A minibinder against an EthD domain-containing protein

The starting design is a helical minibinder of 69 residues, set against an EthD domain-containing protein from Coleophoma. All structures and outcomes here are computed predictions, not measurements.

Target: MGVQMVVTIWRKDGMSREEFIDYWTKIHAPKLMNSVPALKKYVTKYTQHPLKSVETTSSEEPDGVAVFTADSKEDLDMVFQSKEFFEHVAPDNENYVKEMKTIILSDDEMVTVYERDPK

Starting binder: SLLAWLERFFAVLEREQPEDYARSADAIESALAELRDGRFDGRRGRRRYRELLDELYRIYRRGGFYFAR

A model of the two together, with the target as the first chain:
């Protein structure tokens, strides 16, 4: 059981989607992984989800989703409220992000509708 | 830049959590204005810059990370 922080990201104006994905995956994510020691202690999974397949006609569509899994919200706080994140990682968003929206999903609030082979 | 990010973050905080912003509004606005307009050269300047960042960090930390990214 745990939590997932789901971050929806819209790319900076003037940046192609390919430039956004390259920066996010090759510059930003490594900066996060290398600058914030708490991440590997408290985050159990971090995935990036480029949304290329849904971009058809509108810049209002998001360009990516990041998902951080942890055992608790407090564990996420150890990472994203750290001084290292504040000073070295968060400012990097100005290089590739126009807007982001974050929600937190908790397994305590989860309703399973279907699951093949539950354990 | 750090200042550009800080200005955007606190604008989002004011929009999304206005009661939390209001609690520290004078401190936020004063620190951002000094970061924007001040000079931070030399040992004294670097110390002052650090002090302003530390103050904004303490506010950032209290605001929760729900919308901080």
């Amino acid at each position: 059981m745990g939590v997932q922080m789901v971050v929806t990201i819209w790319r900076k104006d003037g940046m192609s989607r390919e430039e956004f994905i390259d920066y996010w995956t090759k510059i930003h994510a490594p900066k996060l992984m290398n600058s914030v020691p708490a991440l590997k202690k408290y985050v159990t999974k971090y995935t990036q989800h480029p949304l290329k397949s849904v971009e058809t006609t509108s810049s209002e569509e998001p360009d990516g989703v990041a998902v951080f899994t942890a055992d608790s919200k407090e564990d996420l706080d150890m990472v994203f409220q750290s001084k290292e994140f504040f000073e070295h990682v968060a400012p990097d968003n100005e290089n590739y992000v126009k807007e982001m929206k974050t929600i937190i999903l908790s397994d305590d609030e989860m309703v399973t509708v279907y699951e093949r082979d539950p354990k | 830049s750090l200042l550009a990010w800080l200005e955007r973050f606190f604008a989002v905080l004011e929009r999304e959590q206005p009661e939390d912003y209001a609690r520290s509004a004078d401190a936020i606005e004063s620190a951002l204005a000094e970061l924007r307009d001040g000079r931070f050269d030399g040992r004294r300047g670097r110390r002052r810059y650090r002090e302003l960042l530390d103050e904004l960090y303490r506010i950032y930390r209290r605001g929760g990370f729900y919308f901080a990214r």

The binder's first helix lays Leu2, Trp5 and Leu6 on a nonpolar patch formed by target Phe86, Ala90 and Pro91, while Arg8 pairs with target Glu94. From its third helix, Tyr57 and Tyr60 hydrogen-bond to the target backbone, and Arg50 and Asp54 pair with target Glu87 and Lys83. A tail beginning near Phe65 reaches toward the target's strands. Each design below is compared with its parent, the best design so far, and mutated residues are always the binder's.

Trp5→Gln is predicted to diminish binding sharply. The tryptophan covers target Phe86, Ala90, Pro91 and Glu94 and hydrogen-bonds to the Ala90 backbone, whereas the mutant has no reliable pose. A flexible amide is probably a poor substitute for a broad ring on this patch.

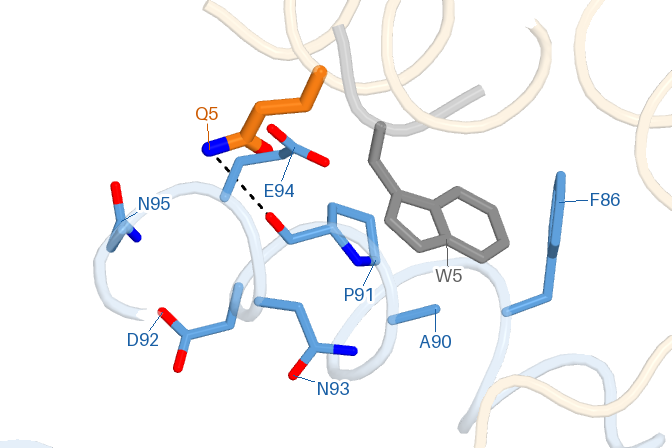
Trp5→Gln near target Phe86, Ala90, Pro91 and Glu94, with the old side chain gray, the new one orange and target residues blue. Dashes in these pictures mark polar contacts in a single prediction; a bond that most other predictions lack is treated as absent in the text.

With Tyr57→Ala and Phe67→Tyr together, predicted affinity is far lower, and the binder cannot be placed with confidence. Tyr57 hydrogen-bonds to the backbone of target Gln81 and Lys83 and lies against Ser82, Lys83 and Phe86, while Phe67 has no lasting contact. Losing Tyr57 is the likelier cause, though the pair does not isolate it.

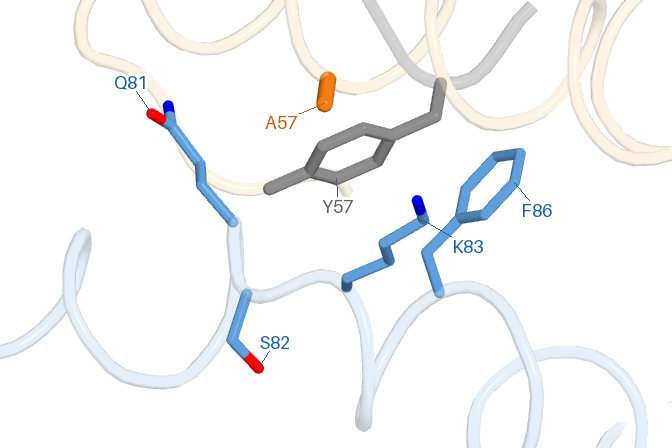
Tyr57→Ala, overlaid on the parent's pose, beside target Gln81, Ser82, Lys83 and Phe86.

Phe67→Ala leaves predicted binding essentially unchanged, and the parent stays. Neither side chain holds steadily to the target, so the ring appears dispensable in this pose. Elsewhere, binder Tyr66 meets target Thr102, and binder Arg8 nears the like-charged target Lys12.

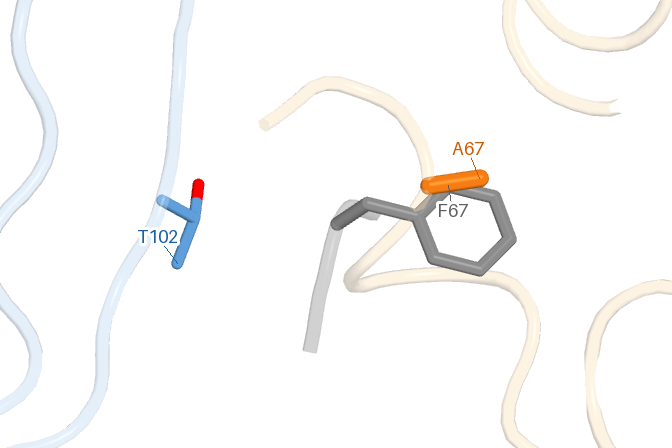
Phe67→Ala, with target Thr102.

The combination of Glu16→Arg and Ala27→Phe is predicted to boost binding, and this design becomes the parent. Neither position, in the first and second helices respectively, keeps contact with the target before or after. The gains come in the tail, where Tyr66 now rests on target Asp77 and Phe67 on target Met5 and Val7. An indirect effect through the binder's fold is plausible, but neither mutation can be credited alone.

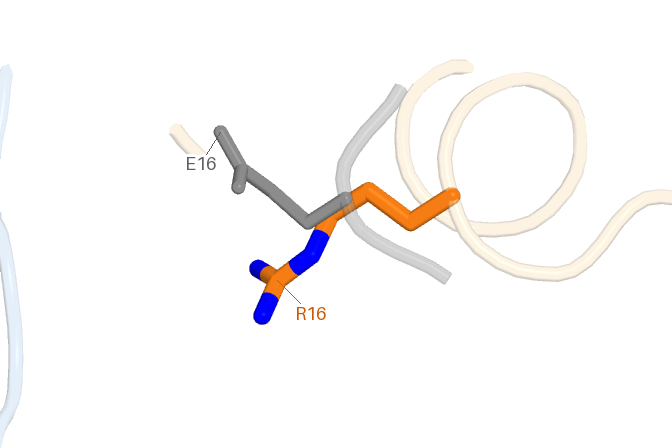
Glu16→Arg, with no target residue near enough to draw.

For Tyr57→Ser, predicted affinity falls steeply, and no dependable pose remains. Serine keeps a hydroxyl but is presumably too short to reach the backbone of target Gln81 and Lys83, and it has no ring to set against Phe86.

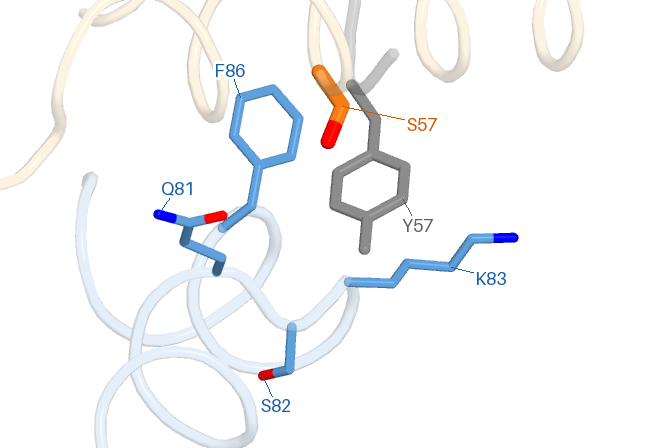
Tyr57→Ser beside target Gln81, Ser82, Lys83 and Phe86.

Trp5→Phe is predicted to boost binding and is carried forward in the new parent. Phenylalanine still covers target Phe86, Ala90 and Pro91 but no longer touches Glu94. Binder Arg69 now forms a salt bridge with that glutamate, lies against target Val97 and hydrogen-bonds to its backbone. The smaller ring may preserve the nonpolar contact while leaving room for the tail.

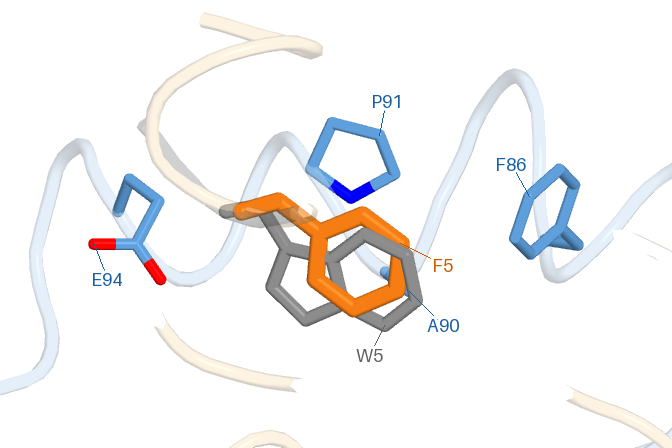
Trp5→Phe against target Phe86, Ala90, Pro91 and Glu94.

When Leu6→Lys accompanies Tyr66→Phe, predicted affinity is much lower and the pose becomes uncertain. In the parent, Leu6 touches target Phe86. Tyr66 by now nestles among target Met5, Leu76, Asp77, Phe80 and Gln81, hydrogen-bonding to Lys73 and Asp77. Either a charge on the nonpolar patch or the missing hydroxyl could be responsible.

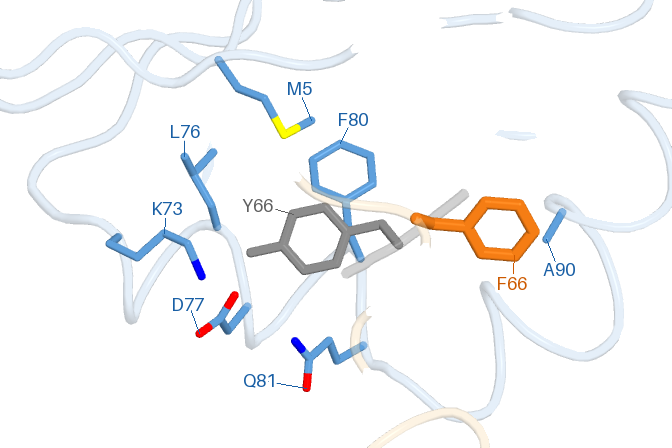
Tyr66→Phe among target Met5, Lys73, Leu76, Asp77, Phe80 and Gln81.

Tyr57→Gln is predicted to diminish binding greatly. Glutamine retains the hydrogen bond to the target Gln81 backbone and the contacts with Lys83 and Phe86, but gives up Ser82 and the bond to the Lys83 backbone. Binder Tyr60 also slips off Gln81. Together with the serine result, this suggests that the site needs tyrosine's ring and reach as well as a polar tip.

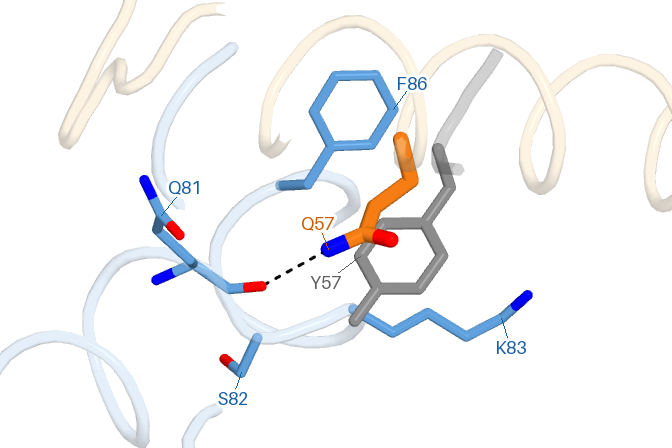
Tyr57→Gln beside target Gln81, Ser82, Lys83 and Phe86.

A design carrying Ala4→Tyr and Phe5→Lys has far lower predicted affinity, with no trustworthy placement. Ala4 only grazes target Glu94, whereas Phe5 covers Phe86, Ala90 and Pro91. Lysine probably suits that nonpolar surface poorly, although the added bulk at position 4 may contribute.

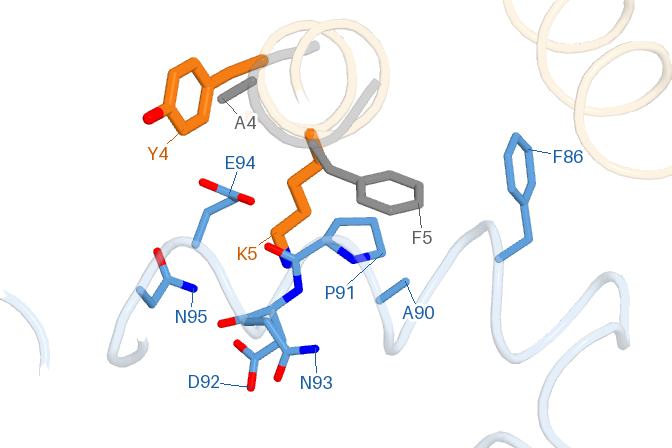
Phe5→Lys and Ala4→Tyr, overlaid on the parent's pose, near target Phe86, Ala90, Pro91 and Glu94.

Leu2→Phe makes no appreciable difference to predicted binding and is not kept. The ring extends leucine's contact with target Pro91 to Phe86 and Glu87. Touching more of the target evidently need not improve a design.

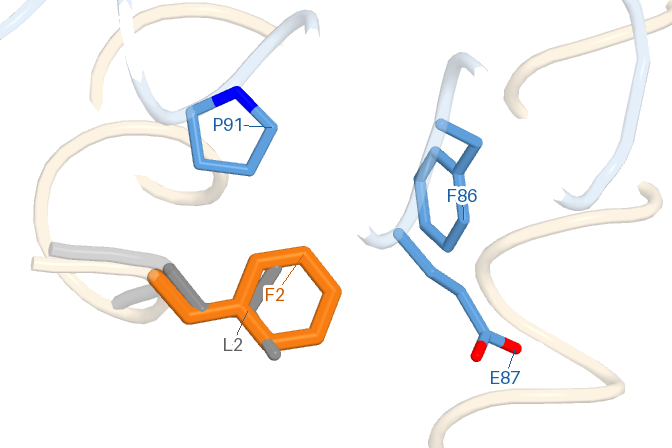
Leu2→Phe near target Phe86, Glu87 and Pro91.

Arg61→Gln with Arg69→Tyr is predicted to diminish binding. Position 61 merely brushes target Gln81 in either form. Tyr69 hydrogen-bonds to target Glu94 and holds Met100, but lacks arginine's salt bridge and its contacts with Val97, Lys98 and Glu99. Binder Tyr66 also leaves target Leu76. The larger change at position 69 makes it the likelier cause.

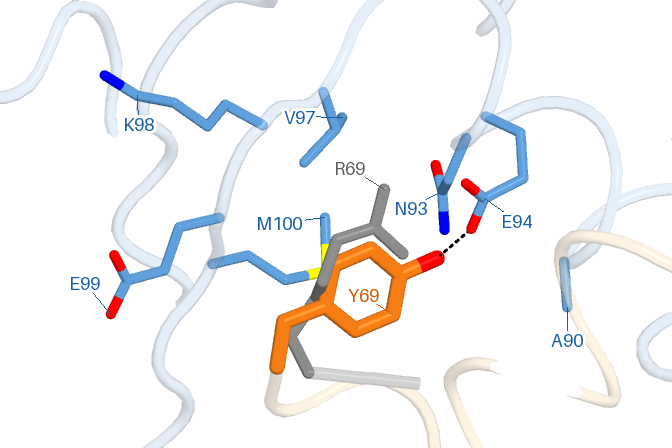
Arg69→Tyr near target Glu94, Val97, Lys98, Glu99 and Met100.

After Arg50→Gly and Leu56→Gln, predicted affinity is far lower, and the binder finds no convincing pose. Arg50 pairs with target Glu87, albeit close to the positive Lys83, and Leu56 just reaches Phe86. Beyond removing a salt bridge, the mutations may unsettle the third helix, since glycine favors disorder and glutamine replaces a nonpolar side chain.

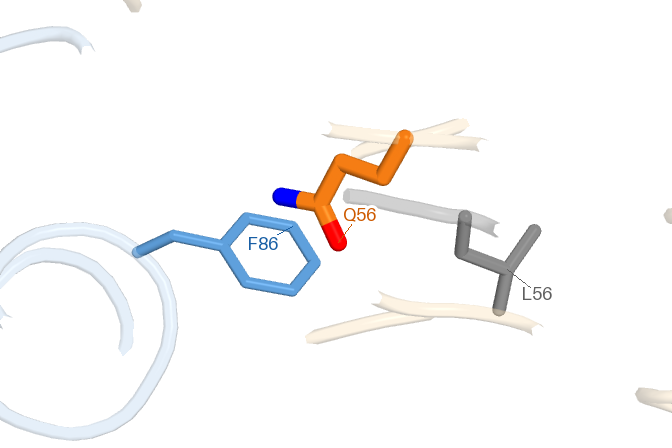
Leu56→Gln, overlaid on the parent's pose, near target Phe86.

Arg8→Tyr is predicted to diminish binding severely. Arginine lies along target Glu94 and forms a salt bridge with it, while tyrosine scarcely makes contact. Binder Arg69 also loses its bonds to Glu94 and the Val97 backbone, and Tyr66 its bond to target Lys73. Arg8 may therefore help hold the arrangement on which the tail depends.

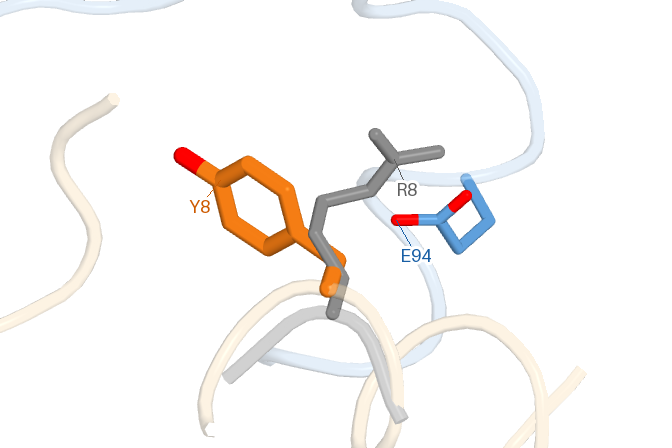
Arg8→Tyr beside target Glu94.

With Phe65→Lys, predicted affinity drops a long way. In this parent, Phe65 only skims target Gln81, but lysine brings a positive charge near target Lys73. Neighboring Tyr66 loses its hydrogen bond to Lys73 and its seat on Asp77 and Phe80, plausibly because repulsion disturbs the tail.

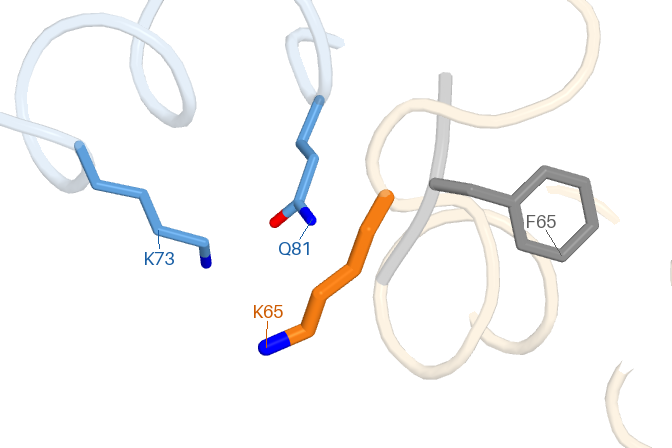
Phe65→Lys near target Lys73 and Gln81.

Tyr66→Arg gives much lower predicted affinity. Arginine sustains none of tyrosine's packing or hydrogen bonds, even with the acidic target Asp77 available. The pose shifts, separating binder Leu2, Tyr60 and Phe67 from target Pro91, Gln81 and Met5, respectively. This partly nonpolar site seems to call for a ring with a polar tip.

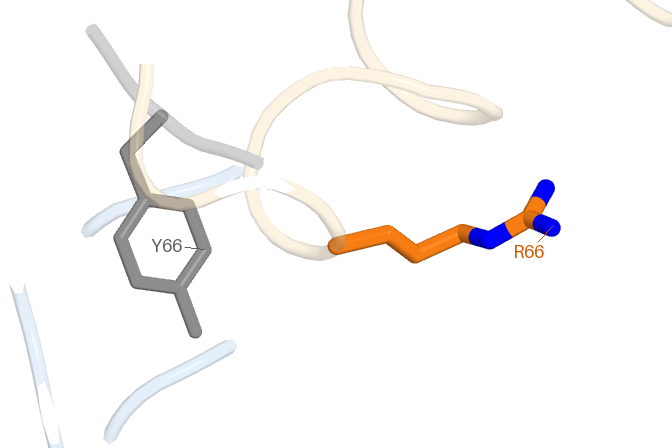
Tyr66→Arg, with the parent overlaid on the new pose and no target residue near enough to draw.

Together, Phe5→Tyr and Leu6→Ile are predicted to diminish binding markedly. Ile6 still touches target Phe86, but Tyr5 keeps only Ala90 and Pro91. Binder Leu2, Tyr60 and Phe67 also lose hold of target Pro91, Gln81 and Phe80, respectively. The extra hydroxyl or isoleucine's branching may alter how the first helix sits.

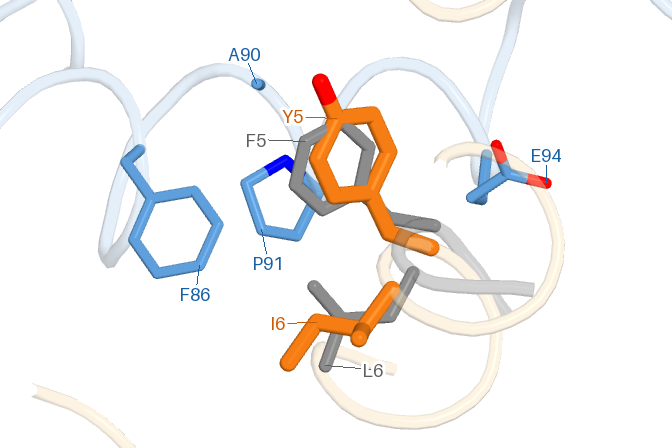
Phe5→Tyr and Leu6→Ile near target Phe86, Ala90, Pro91 and Glu94.

For Ala4→Thr with Arg8→His, predicted affinity is far lower. Threonine makes fuller contact with target Glu94 than alanine does, but the shorter, largely neutral histidine hardly reaches it, and the salt bridge disappears. Binder Leu2, Tyr66 and Phe67 lose contacts too. The result is consistent with a need for arginine at position 8, without excluding a cost from threonine.

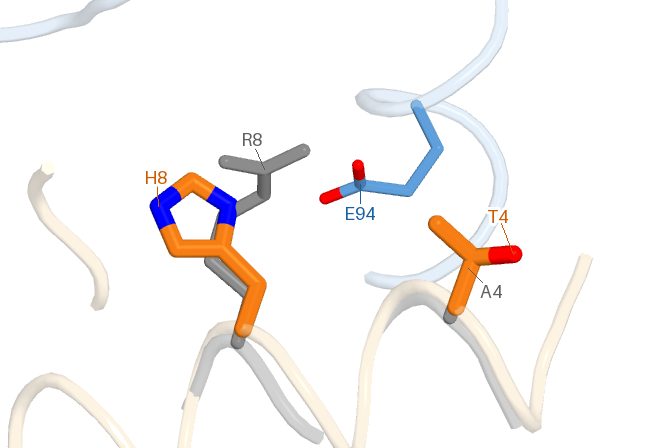
Arg8→His and Ala4→Thr beside target Glu94.

Phe5→Gln is predicted to diminish binding drastically, leaving no credible pose. As when it replaces tryptophan, glutamine seems unable to stand in for a ring over target Phe86, Ala90 and Pro91.

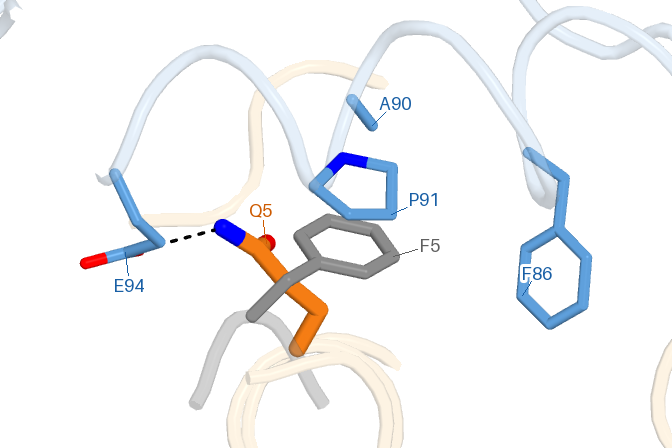
Phe5→Gln near target Phe86, Ala90, Pro91 and Glu94.

The best design overall carries Trp5→Phe, Glu16→Arg and Ala27→Phe. Its predicted affinity is far higher than that of the starting design, and its interface is modelled with confidence.

Final binder: SLLAFLERFFAVLERRQPEDYARSADFIESALAELRDGRFDGRRGRRRYRELLDELYRIYRRGGFYFAR

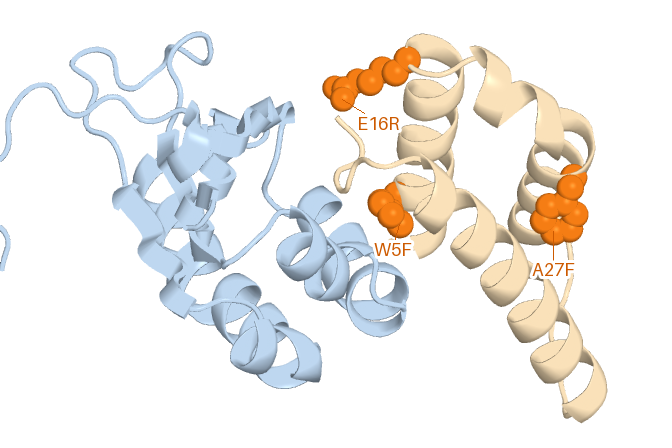
The final complex, with the target pale blue, the binder pale orange and side chains that differ from the start as orange spheres.

The predictions favor a binder that covers target Phe86, Ala90 and Pro91 with a nonpolar ring at position 5, preferably phenylalanine, flanked by Leu2 and Leu6. They favor tyrosine at positions 57 and 66, where packing and hydrogen bonding go together, and arginine at position 8 facing target Glu94. Binder Arg69, Arg50, Asp54, Tyr60 and Phe67 complete the modelled interface, and Arg16 and Phe27 appear to help as a pair from outside it, though these have less support from single mutations. The predictions disfavor polar or charged replacements at position 5, smaller side chains at 57, loss of the charge at 8, and positive charge at 65 or 66 near target Lys73.